Side-chain recognition between a minibinder and Craniofacial development protein 2-like

The surface that the binder covered on Craniofacial development protein 2-like consisted mostly of strands rich in hydrophobic side chains, bordered by loops and a polar patch of aspartate and histidine. The 63-residue minibinder laid its own strands against this surface and paired its fourth strand with the target backbone.

Target sequence: MSIKLIVGDEALTVISAYAPQVGLDASLRRAFWEDLEEVVERVPIGERLLVGGDLNGHVGTSRVGFENIYGGFGFGEKNEAGSDILDFALAYDLGIMNTWFEKRQSHLVTYRSGGHASQIDFLLVRNAWRKDYTDCKVIPGESTATQHRLVVLDFRGMRGLRKRKVIGESRIKWWKL

Starting binder: QRREIDVTVRPDPARGEVTAVINFIPGERANRFTLRVTEDARGELHPRLRMQRGRAAEILAQQ

All structures and binding outcomes described here came from computation, and none from experiment. At each step a script made substitutions in the parent, the best design up to that point. Substituted positions always belong to the binder.

Step 1 changed R to K at position 42, a loop site with no lasting target contact, and E to R at position 58, where the helical glutamate grazed target T146. The variant was expected to be a weaker binder and was dropped. Neither new residue engaged the target, while binder P26 and E44 lost hold of target M1 and G157, so the cost may have been indirect.

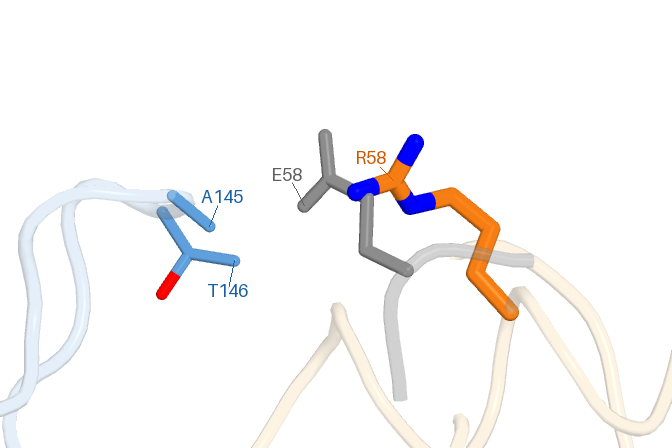
E to R at position 58 near target A145 and T146, with the old side chain gray, the new one orange and target residues blue. In every panel, a dashed line is a polar contact in that particular model; the discussion ignores those that don't recur across predictions.

Step 2 introduced F to W at position 24 in the second strand and R to W at position 50 in the fourth. The phenylalanine had covered target M1, S2, I3, V14 and S16, and the arginine had rested on target L150. The pair was predicted to be damaging, and the parent stayed. Binder W24 kept the same partners and W50 added target V152, but contacts from binder P26 and E44 disappeared. The larger rings may have disturbed the surrounding fit.

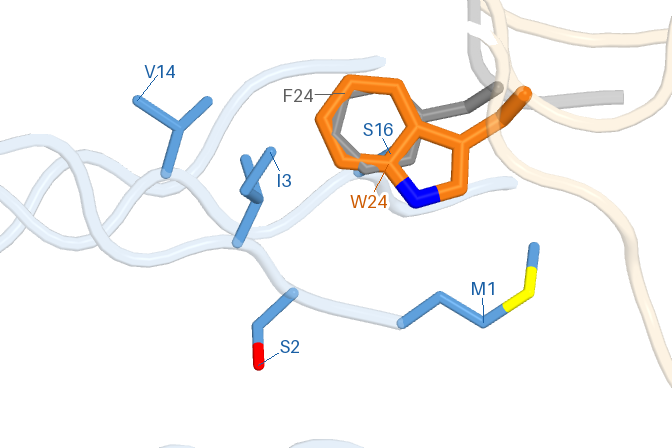
F to W at position 24 among target M1, S2, I3, V14 and S16.

Step 3 combined E to D at position 4, which brushed target M1, with F to S at position 33, whose ring reached from the third strand to target V14, S16 and G52. A much weaker binder was expected, and it was discarded. Binder D4 still brushed M1, but S33 made no steady contact and the binder shifted. Loss of the ring's hydrophobic packing was the likely cause.

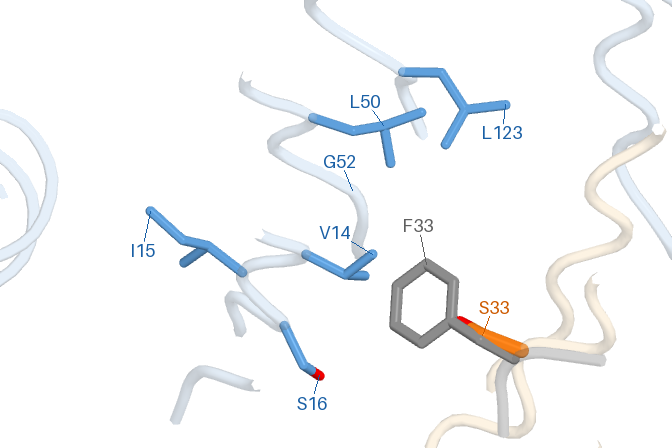
F to S at position 33 beside target V14, S16, L50 and G52.

Step 4 changed R to S at position 53 and E to D at position 58. The fourth-strand arginine had lain against target G53 and H148, with a salt bridge to D121 and a hydrogen bond to the R149 backbone; the glutamate had grazed target T146. This combination was predicted to be advantageous and became the parent. Binder S53 hydrogen-bonded to target D121 and H148, binder D58 settled against T146, and binder R29 gained a salt bridge to target D54. Removing a long side chain may have eased crowding in the polar patch, although neither substitution was tested alone.

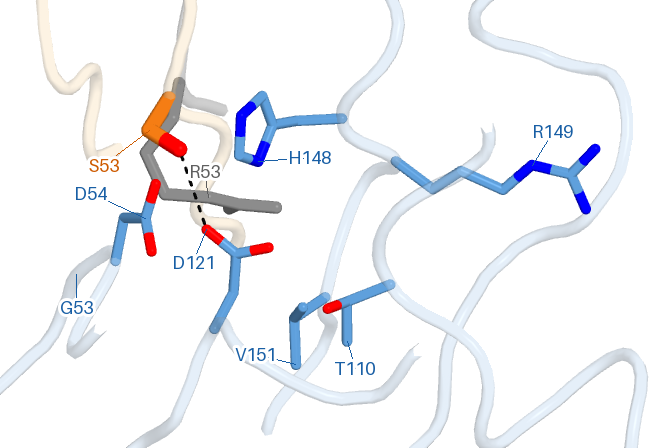
R to S at position 53 near target G53, D54, D121 and H148.

Step 5 paired F to H at position 24, the ring covering the target's first residues, V14 and S16, with G to H at position 43, then without a steady partner. The prediction was severely damaging, and the parent was retained. No reliable binding arrangement emerged, so new contacts could not be assigned. A polar imidazole may have been a poor replacement for the phenyl ring.

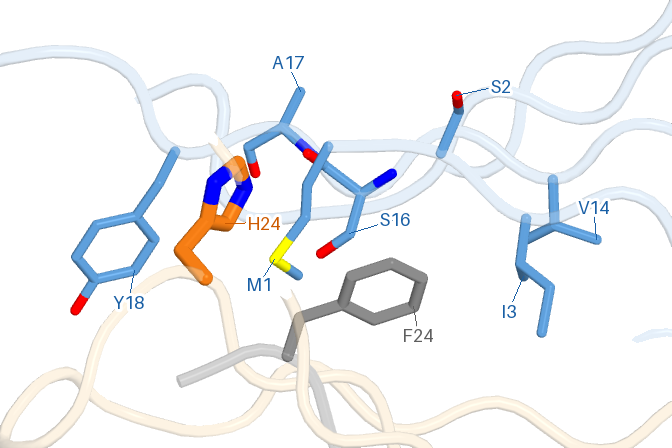
F to H at position 24 with target M1, I3, V14 and S16.

Step 6 made R to F at position 50, which lay on target L150 and V152, and S to R at position 53, which bonded to target D121 and H148. The result was expected to be a weaker binder and was set aside. Binder F50 kept both partners. The restored arginine regained its salt bridge, but binder R29 lost its bonds to target D54 and H148, again suggesting crowding.

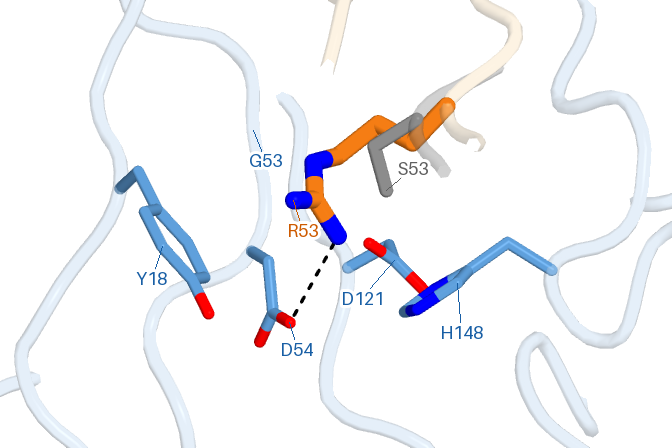
S to R at position 53 near target G53, D54, D121 and H148.

Step 7 shortened two side chains, with I to V at position 5 and Q to N at position 52. In this parent the isoleucine touched target L177, while the glutamine lay on target L150 and bonded to the H148 backbone. The variant, expected to be a far weaker binder, was rejected. Binder V5 met target I3, and N52 only skimmed target L150. The shorter amide probably could not reach its backbone partner, though the valine may also have contributed.

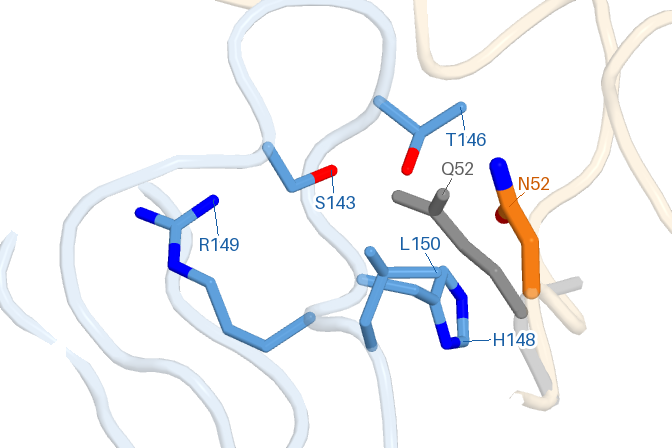
Q to N at position 52 beside target T146, H148 and L150.

Step 8 brought A to F at position 20, a second-strand site with no stable contact, and P to V at position 47, which touched target F155 and M158 and paired with the F155 backbone. A stronger binder was expected, and both substitutions were carried forward. Binder F20 reached target L5, V7 and I172, V47 preserved the backbone pairing, and binder E44 gained a salt bridge to target R156. Added hydrophobic burial and valine's preference for strands were both plausible reasons.

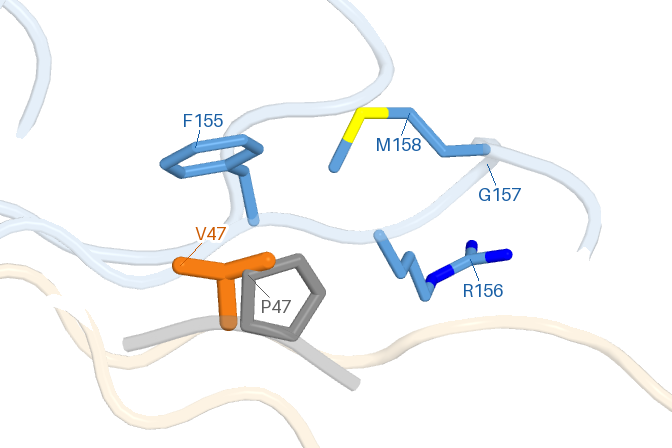
P to V at position 47 along target F155, R156, G157 and M158.

Step 9 changed F to R at position 20, which covered target L5, V7 and I172, and V to Y at position 47, which sat on target F155. These were predicted to be damaging and were not kept. The tyrosine spread over target V7 and F155 through G157, but the arginine found no partner and the binder moved. A charged group probably suited the hydrophobic patch poorly.

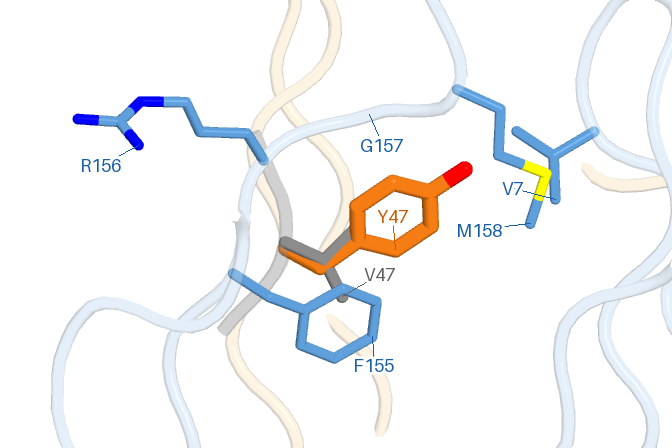
V to Y at position 47 with target V7, F155, R156 and G157.

Step 10 introduced F to E at position 33, packed against target V14, S16, L50 and G52, and G to E at position 43, now paired with the backbone of target G160. The design was expected to be a much weaker binder, leaving the parent in place. It could not be positioned on the target with confidence. As with serine earlier, losing the nonpolar ring at position 33 was the likely difficulty, perhaps compounded by charge.

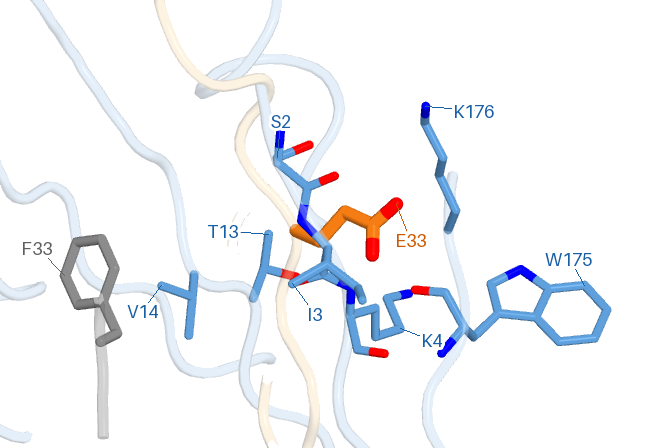
F to E at position 33, with the variant overlaid on the parent's pose, near target I3, K4, V14 and W175.

Step 11 combined E to I at position 4, which touched target M1, with N to Y at position 31, whose third-strand amide bonded to target S16 and the G52 backbone. Together they were predicted to be damaging, and neither was retained. The tyrosine bonded instead to the backbones of target A17 and D54, while binder I4 lost target M1 and binder I22 left target I3 and L5. Accommodating the ring may have displaced the neighboring strand.

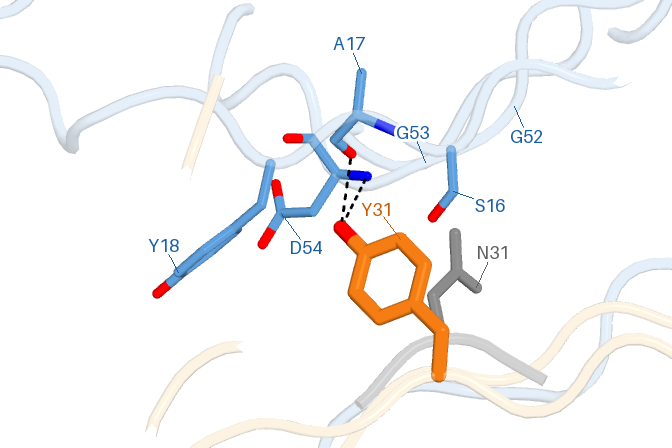
N to Y at position 31 among target S16, A17, G52, G53 and D54.

Step 12 made G to N at position 16, in a loop free of steady target contact, and P to D at position 26, which rested on target M1. The variant was expected to be a stronger binder and took over as parent. Binder N16 stayed unengaged, D26 still touched M1, and binder F20 lost target V7. These contacts did not explain the gain.

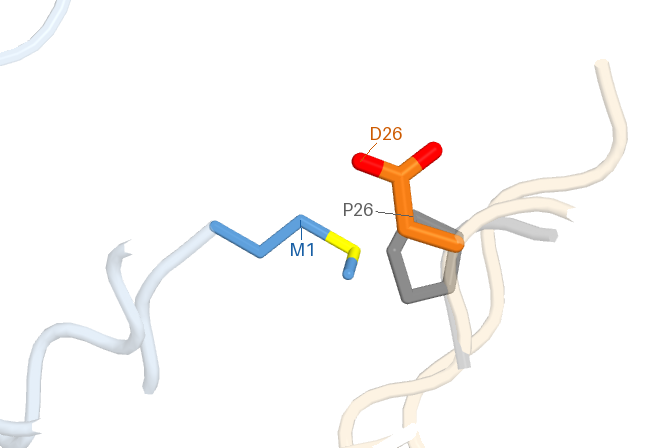
P to D at position 26 beside target M1.

Step 13 changed F to M at position 24, over target M1 through I3, V14 and S16, and L to W at position 49, which met target L50, L123 and L153. The pair was predicted to be damaging, so the parent stood. Methionine lost target V14; tryptophan reached target V14 and F155 but gave up L123. Binder F20, I22 and F33 also lost contacts, suggesting that the redistributed bulk fitted less well.

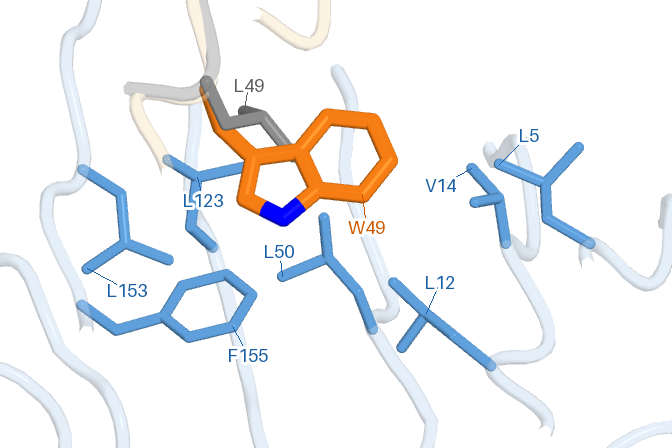
L to W at position 49 among target V14, L50, L123, L153 and F155.

Step 14 introduced F to Y at position 20, on target L5, and G to Y at position 43, backbone-bonded to target G160. Both were predicted to be tolerated, with no clear gain, and the parent remained. Each tyrosine kept its predecessor's contact, probably because one site still offered an aromatic ring and the other bonded through its main chain.

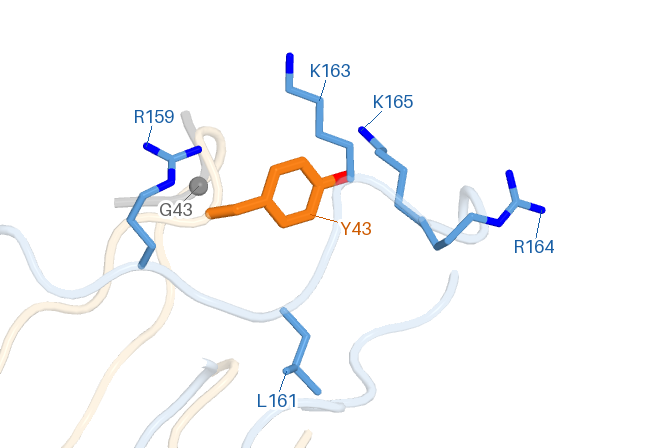
G to Y at position 43 near target R159, L161, K163 and R164.

Step 15 paired R to Q at position 29 with E to I at position 44. The arginine had lain on target Y18 and bonded to D54 and H148; the glutamate had bonded to target R156 and G157. Predicted binding was essentially unchanged, and the variant was not adopted. Binder Q29 retained only target Y18, and I44 lay against target G157 and R159. The lost salt bridges were apparently dispensable, or offset by new contacts.

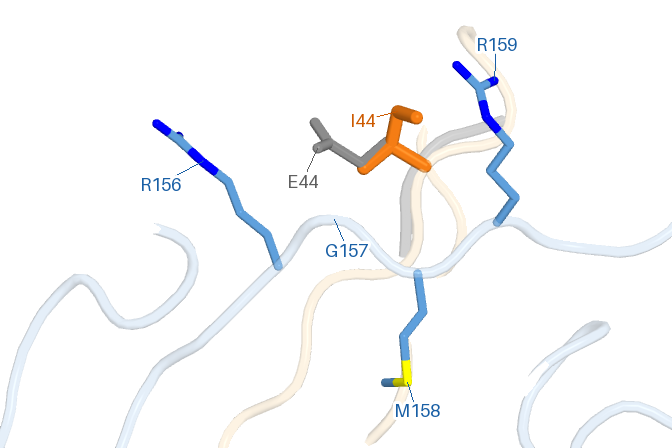
E to I at position 44 along target R156, G157, M158 and R159.

Step 16 made V to L at position 47, on target F155, and S to I at position 53, hydrogen-bonded to target D121 and H148. The variant was expected to be neither stronger nor weaker, so the parent was kept. Leucine added target M158, while isoleucine packed into the polar patch and bonded through its backbone to target T146. Packing may have compensated for the serine's hydrogen bonds.

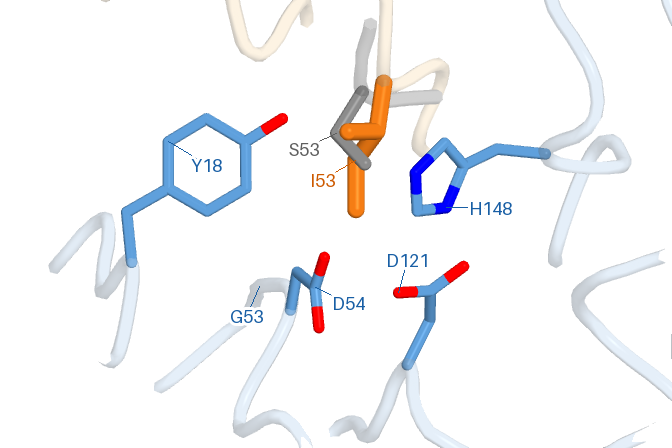
S to I at position 53 near target G53, D54, D121 and H148.

Step 17 combined G to Y at position 43, paired with target G160, and R to N at position 48, which touched target V152 and formed a salt bridge with D154 close to the like-charged K137. The substitutions were predicted to be tolerated but did not displace the parent. Tyrosine added target R162, and asparagine hydrogen-bonded to target D154. Reduced repulsion may have balanced the lost salt bridge.

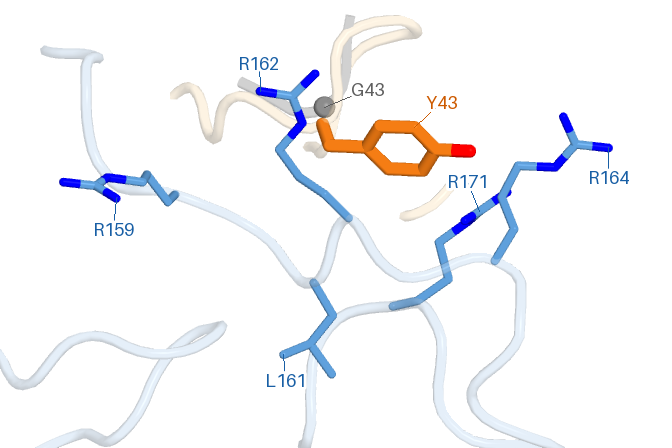
G to Y at position 43 near target R159, L161, R162 and R171.

The best design was the one from step 12, which also carried the substitutions of steps 4 and 8. It had a confidently modelled interface and was expected to be a far stronger binder than the starting design.

Final binder: QRREIDVTVRPDPARNEVTFVINFIDGERANRFTLRVTEDARGELHVRLRMQSGRAADILAQQ

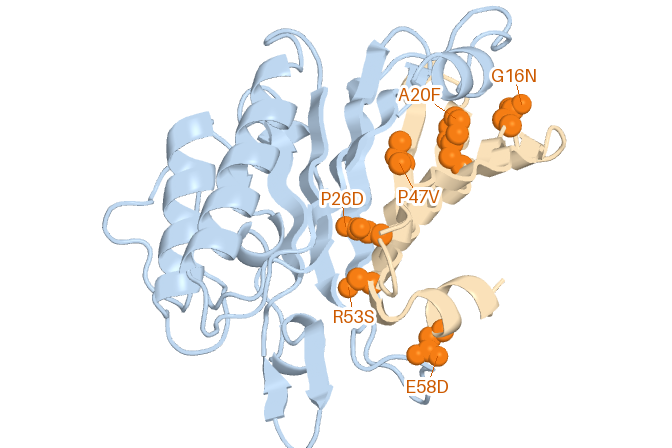
The final complex, with the target pale blue, the binder pale orange and side chains that differ from the start shown as orange spheres.

For this target, the predictions favored a hydrophobic binder face beside a fourth strand paired with the target backbone through positions 43, 45, 47, 49 and 51. That face held phenylalanines at 24 and 33 over target V14 and S16, an aromatic ring at 20 against target L5, valine or leucine at 47, and leucine at 49. On the polar side, they favored asparagine at 31, glutamine at 52, and serine or isoleucine over arginine at 53. Binder N16, D26 and D58 accompanied gains, while positions 29, 43, 44 and 48 accepted some variation.

Because substitutions came in pairs, these individual preferences remained inferences. The predictions weighed most heavily against designs with a polar residue at 33, histidine at 24, or shortened side chains at 5 and 52 together. They also disfavored designs with arginine at 20 or larger aromatic rings at 24, 31, 49 or 50, even where those rings made new contacts.